# Changing a minibinder against a DUF4352 protein

The target was a DUF4352 domain-containing protein from Bacteroidota.

Target sequence: MPSTGDKFVVVLKNNHLGWGTYRKTNSRGKIVGESYLPIPKKYAVNFSITNKDDKSRSNVYLFSTNDGFLRNKELKASGNRKKGCKYAKNLHGNGDLKLLTPWFVHISAVKGTEIEIEFVSSTEIKLTKIK

Starting binder: DEEDEEEDAYIRRGMAKVINNDPELQEIAKKHGLKIPSASEVPSEEYFQAMANYIKKELGSERAAEKLIRFGAAQ

All structures and binding outcomes here were predicted, and none was measured.

## 1. S61L

Binder S61, in helix 4, rested against target F69 and H106 and hydrogen-bonded to the latter. With leucine there, computed binding went down. The binder could no longer be placed reliably, so the starting design stayed as the incumbent, the best so far. Leucine may have been too bulky for this site.

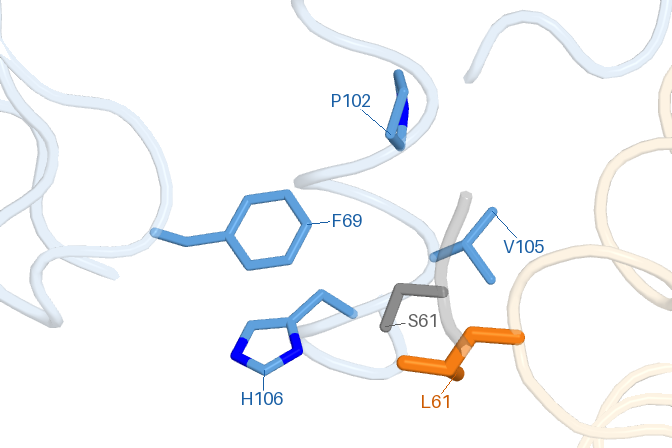
S61L, with the old side chain gray, the new one orange and target F69, P102, V105 and H106 blue. Here and below, any dashes link polar atoms that lie close in one sampled model; some don't hold up in repeat predictions, and the text doesn't count them.

## 2. D8M and G72P

In helix 1, binder D8 hydrogen-bonded to target N14 and formed a salt bridge with K111; in helix 4, G72 grazed target W19, G20 and T21. This mutant was predicted to bind more tightly and became the incumbent.

M8 lay against target N14, P72 met target W19 and Y22, and binder D4 took over the salt bridge. Proline's ring plausibly offered the aromatics more nonpolar surface, though this comparison could not separate the changes.

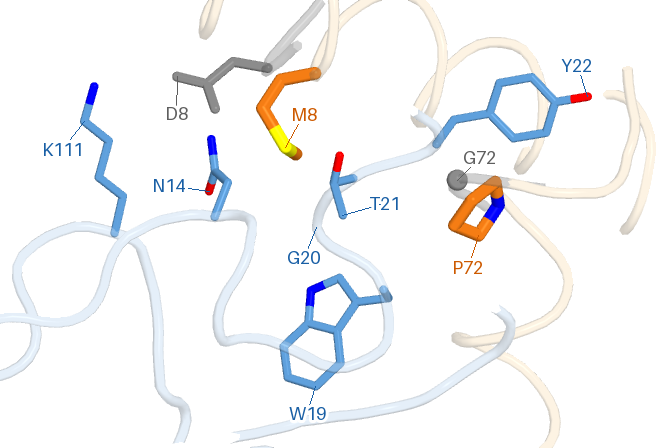
G72P and D8M with target N14, W19, Y22 and K111.

## 3. E6R

Binder E6, in helix 1, had no lasting target contact. Arginine proved superior by the score and was kept. It found no steady partner either, so contacts did not explain the gain.

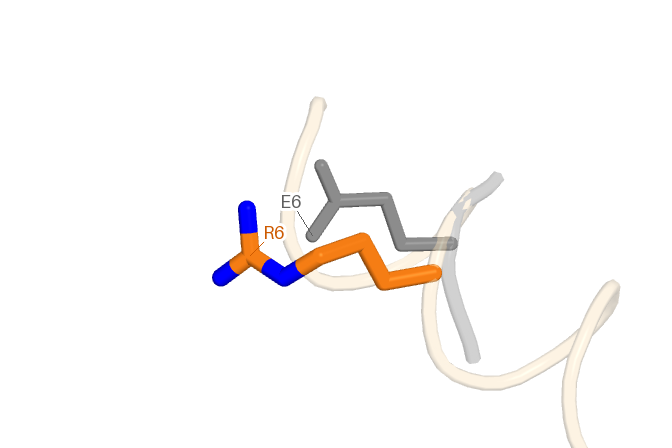
E6R, with no target residue close enough to draw.

## 4. D1P, M8I and I11V

Binder D1, at the N-terminus, brushed target K111, while M8 touched target N14 and I11 covered target G20 and T21. The modelled interaction got much weaker. P1 had no steady contact, I8 still reached N14, and V11 kept only G20. Two β-branched replacements may have fitted helix 1 poorly, but no change could be blamed individually.

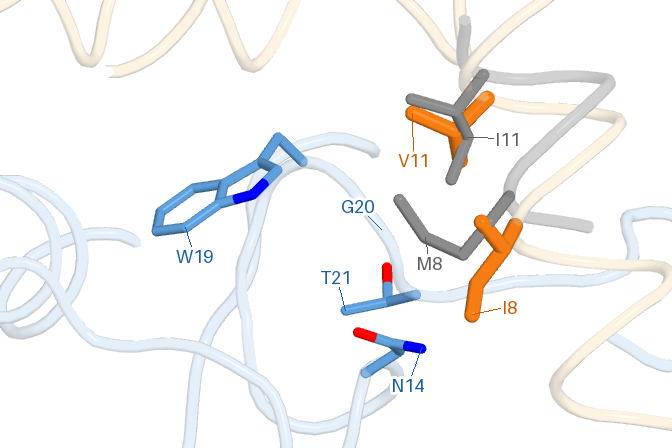
I11V and M8I with target N14, W19, G20 and T21.

## 5. E3L

Binder E3, early in helix 1, lacked a steady target partner. By the model, the leucine mutant was far less likely to bind. L3 lacked one too, leaving the cause unclear; perhaps the acidic side chain had stabilized the helix's N-terminal end.

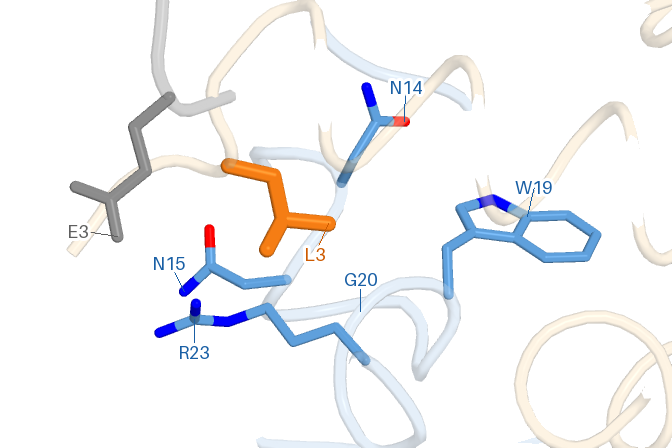
E3L, with the old binder overlaid on the new pose, near target N14, N15, W19 and R23.

## 6. Q49Y

Binder Q49, in helix 3, only skimmed target V110. Computed binding fell sharply with tyrosine, even though the ring packed against target W19 and V110. The added contact did not account for the result.

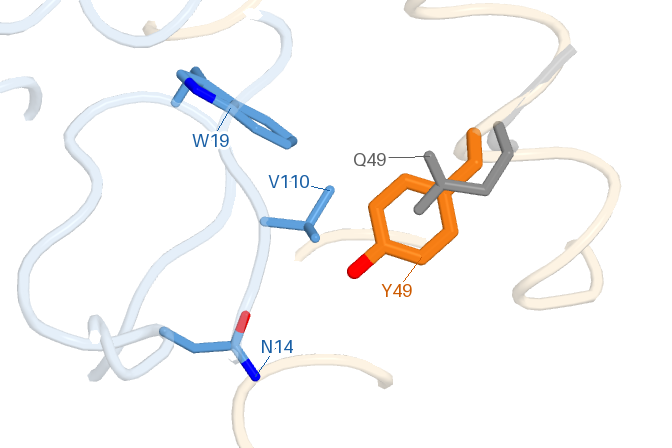
Q49Y with target N14, W19 and V110.

## 7. Q49Y and N53K

This mutant again replaced Q49, at the edge of target V110, along with binder N53, which had no steady contact. It was far inferior by the score. Y49 met V110, K53 found no partner, and binder I11 lost its packing against target G20 and T21. The helix 3 changes may have shifted how helix 1 sat.

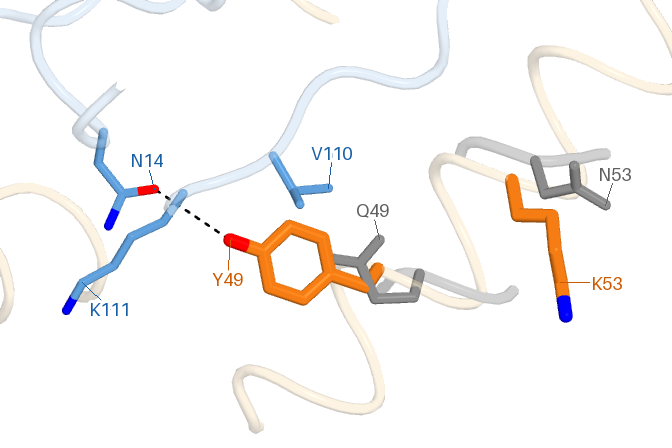
Q49Y and N53K with target N14, V110 and K111.

## 8. F48Y

Binder F48, in helix 3, lightly touched target W19. The tyrosine version was predicted to bind much more weakly. Its contact with W19 stayed light, and the binder even gained contacts with target T21 and K111. One possible cost was burying a hydroxyl without a hydrogen-bond partner.

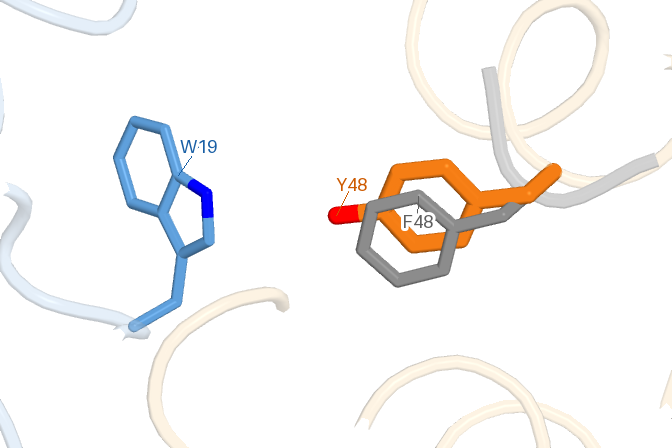
F48Y with target W19.

## 9. E7G, I11A and S61A

Binder E7 hydrogen-bonded to target T21, lay against T21 and Y22, and formed a salt bridge with R23. Binder I11 touched target G20 and T21, while S61 met target F69, V105 and H106, hydrogen-bonding to the last. With all three trimmed, the modelled interaction got stronger, and the changes were carried forward.

G7 and A11 made only glancing contacts, and A61 kept serine's packing without its hydrogen bond. Binder D4 gained packing against target K13 and hydrogen bonds to N14. Smaller side chains may have let helix 1 settle better, though no change was isolated.

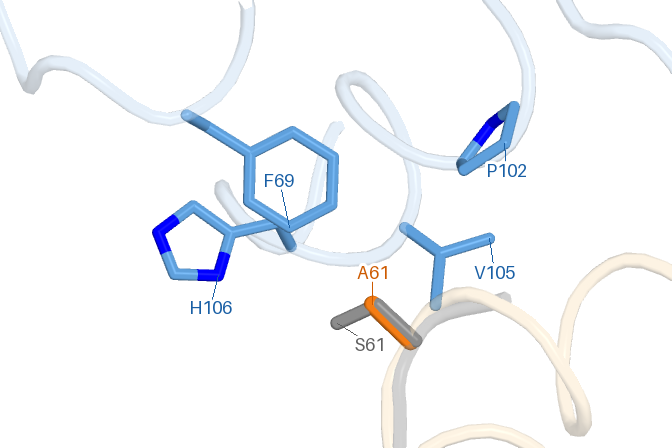
S61A with target F69, P102, V105 and H106.

## 10. Y10A, A65V and I69F

Binder Y10 leaned on target Y22 and K30, A65 on target T101 and P102, and I69 on target G33 and K98. This combination was much less likely to bind, by the model, and gave no trustworthy binding arrangement. Removing the aromatic ring, crowding the face of helix 4, or both could have been responsible.

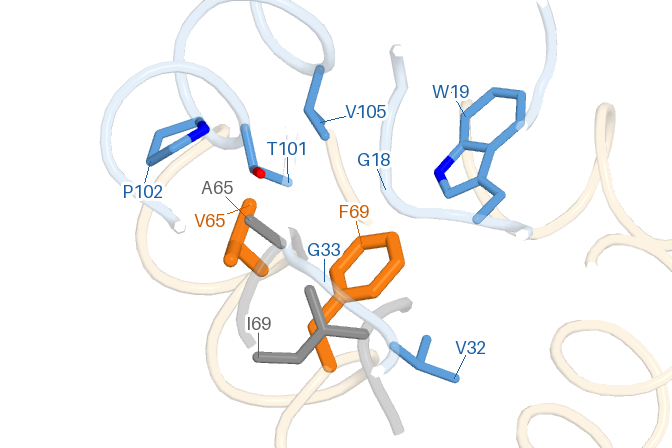
Binder I69F and A65V with target W19, G33, T101 and P102.

## 11. A52L

Binder A52, in helix 3, made no consistent target contact. Computed binding went up with leucine, making this mutant the incumbent. L52 only just reached target W19, but binder M8 and A11 now packed against that tryptophan, and Y10 against target T21; binder I69 left target G33. Leucine may have helped complete a nonpolar pocket around W19.

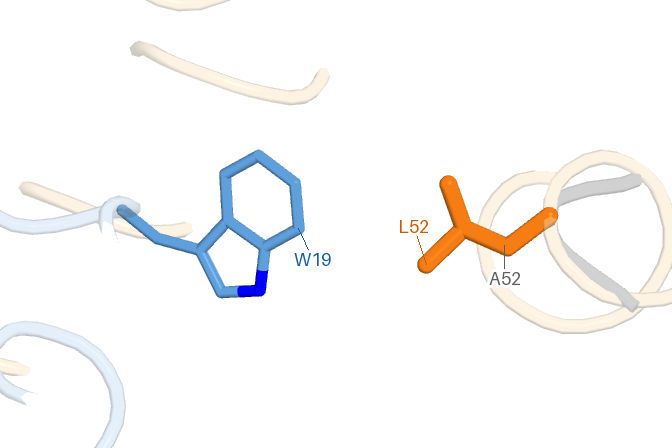
A52L with target W19.

## 12. Y10N, E41D and Q49Y

Binder Y10 rested on target T21, loop residue E41 had no steady partner, and Q49 grazed target V110. The mutant was inferior to the incumbent by the score. N10 merely brushed target Y22, D41 stayed unengaged, and Y49 packed against V110. Binder M8 lost target W19 and K56 lost its packing against target H106, suggesting a poorer overall fit.

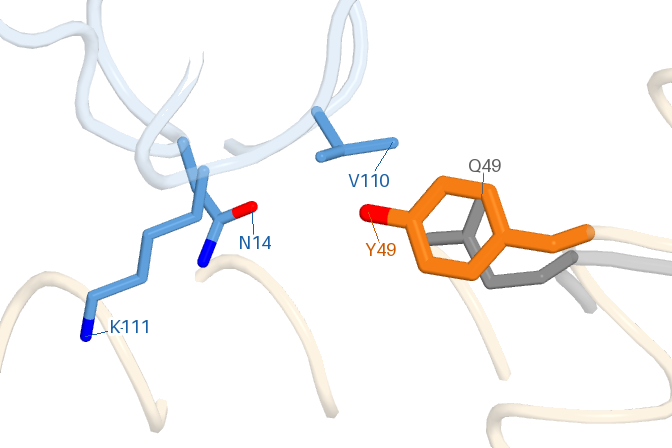
Q49Y with target N14, V110 and K111.

## 13. Y10N

Here binder Y10, lying against target T21, was changed alone. The modelled interaction became far weaker. N10 only skimmed target Y22, so asparagine probably could not replace the ring's broad surface. The drop exceeded the preceding mutant's, suggesting that these changes did not simply add up.

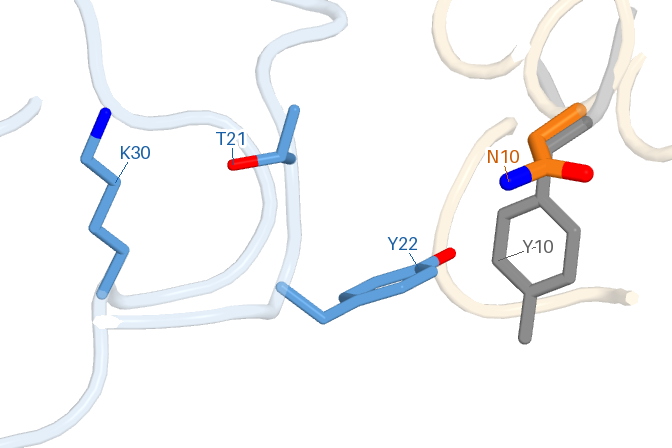
Y10N with target T21, Y22 and K30.

## 14. K67Y

Binder K67, in helix 4, had no regular contact with the target. With tyrosine, the design was predicted to bind more weakly. Y67 also lacked a partner, while binder Y10 lost target T21 and D4 gained a hydrogen bond to target N15. The effect was presumably indirect.

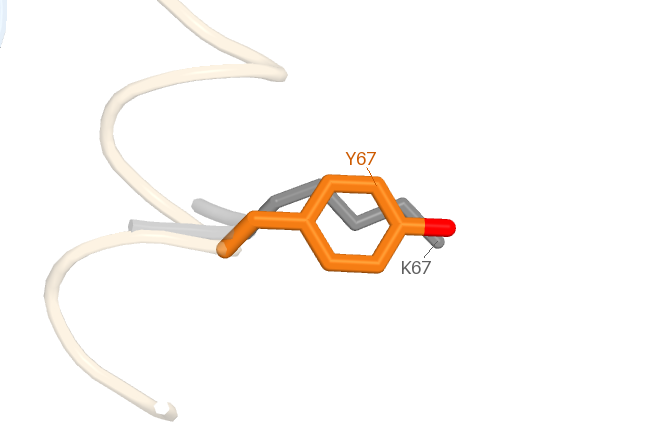
K67Y, with no target residue within drawing distance.

## 15. P72G

Binder P72, by now nestled against target W19 and V32, was returned to glycine. Computed binding dropped steeply. G72 only brushed target G20 and V32, and binder Y10 lost target T21. This isolated proline's value in the incumbent, likely from its ring packing, its rigidity or both.

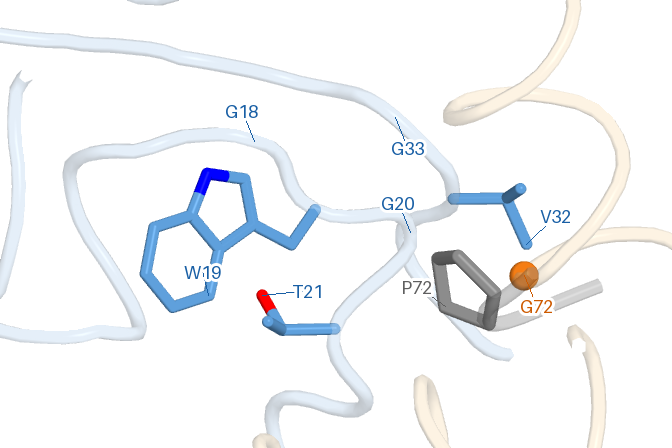
P72G with target W19, G20, T21 and V32.

## 16. L34F and Q49Y

Binder L34 sat in a loop without steady target contact, and Q49 lightly touched target V110. The model made this mutant far less likely to bind. F34 gained no partner, while Y49 reached target W19 and V110. Binder M8, Y10 and K56 lost packing against target W19, T21 and H106, respectively, so the new contacts may have displaced better ones.

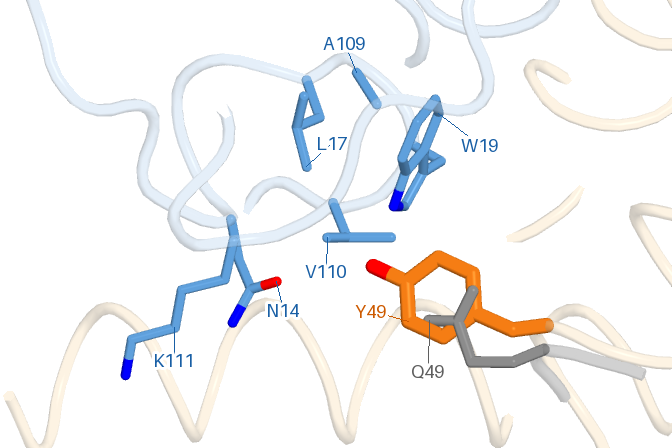
Q49Y with target L17, W19, A109 and V110.

## 17. R13K

Binder R13, in helix 1, had no persistent target partner. Predicted binding was about the same with lysine, and the incumbent stayed. Lysine kept the charge and also made no steady contact, which probably explained the tolerance.

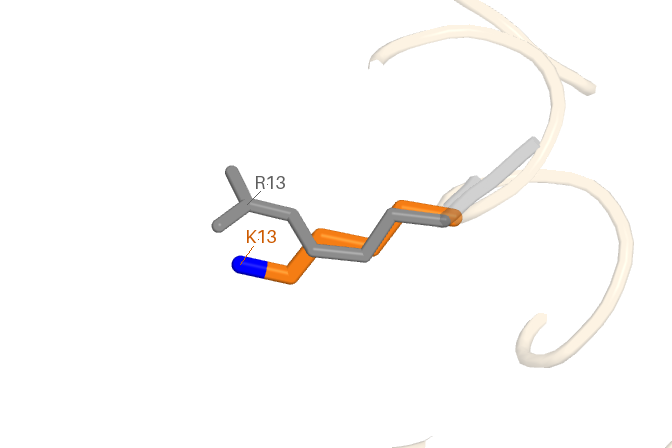
Binder R13K, with no target residue near enough to show.

## 18. D4G, E5P and L68M

Binder D4 packed against target K13 and N14 and hydrogen-bonded to N14 and N15. Both D4 and E5 formed salt bridges with target K111, and binder L68 touched target W19. The modelled interaction weakened. G4 and P5 held no steady contacts, while M68 met target W19 and V105. Losing the polar network was a plausible cause, though not an isolated one.

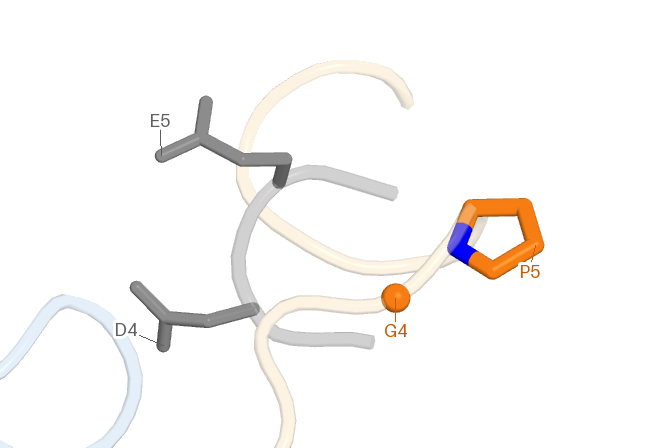
D4G and E5P, with the old binder overlaid on the new pose and no target residue close enough to draw.

## 19. M8I

Binder M8 spanned target N14 and W19. Isoleucine was inferior by the score. I8 kept only N14, and binder A11 and Y10 lost target W19 and T21, respectively. Methionine's longer, flexible side chain probably reached the tryptophan more easily.

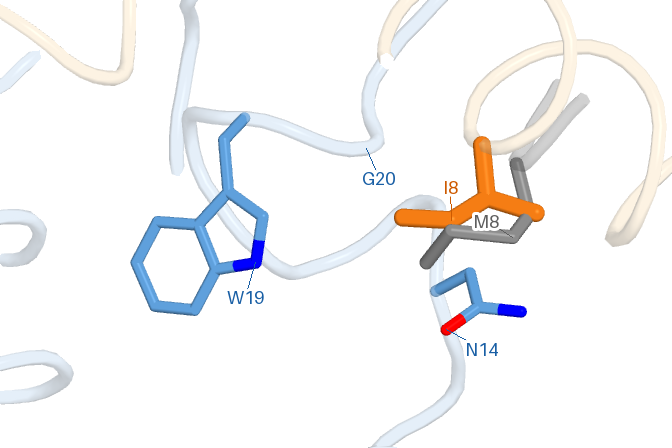
M8I with target N14, W19 and G20.

## The overall best and what the target favored

Mutant 11 was the best design, carrying E6R, E7G, D8M, I11A, A52L, S61A and G72P. It was predicted to bind far more tightly than the start, with a confidently modelled interface.

Final binder: DEEDERGMAYARRGMAKVINNDPELQEIAKKHGLKIPSASEVPSEEYFQAMLNYIKKELGAERAAEKLIRFPAAQ

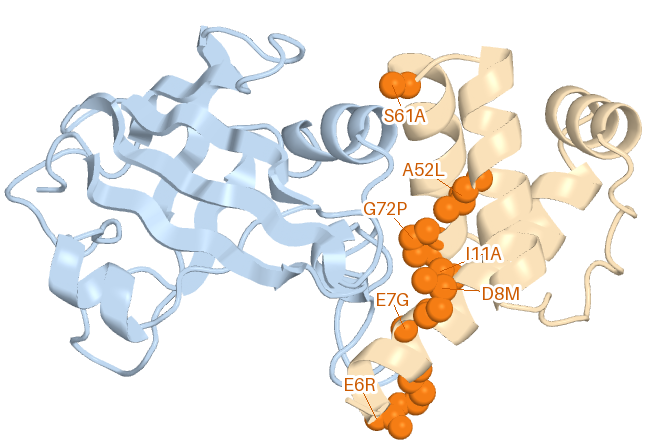
The final complex, with the target pale blue, the binder pale orange and side chains differing from the start as orange spheres.

The predictions favored a nonpolar enclosure for target W19, built from binder M8, A11, F48, L68 and P72, with L52 at its edge. Single changes supported methionine at 8, phenylalanine at 48, leucine at 52 and proline at 72, as well as tyrosine at 10 beside target T21.

Polar anchors accompanied this enclosure: the binder's acidic D4 and E5 paired with target K111, D4 hydrogen-bonded to target N14 and N15, and K56 to target S108 and the V105 and H106 backbone. Small residues at binder 61 and 65 appeared to suit the target surface around F69, P102 and H106.

The predictions disfavored leucine at binder 61, tyrosine at 48 or 49, and isoleucine at 8. Even without steady target contacts, the binder fared better with E3, R6 and K67 than with the alternatives tried, so extra contact alone was a poor guide to stronger computed binding.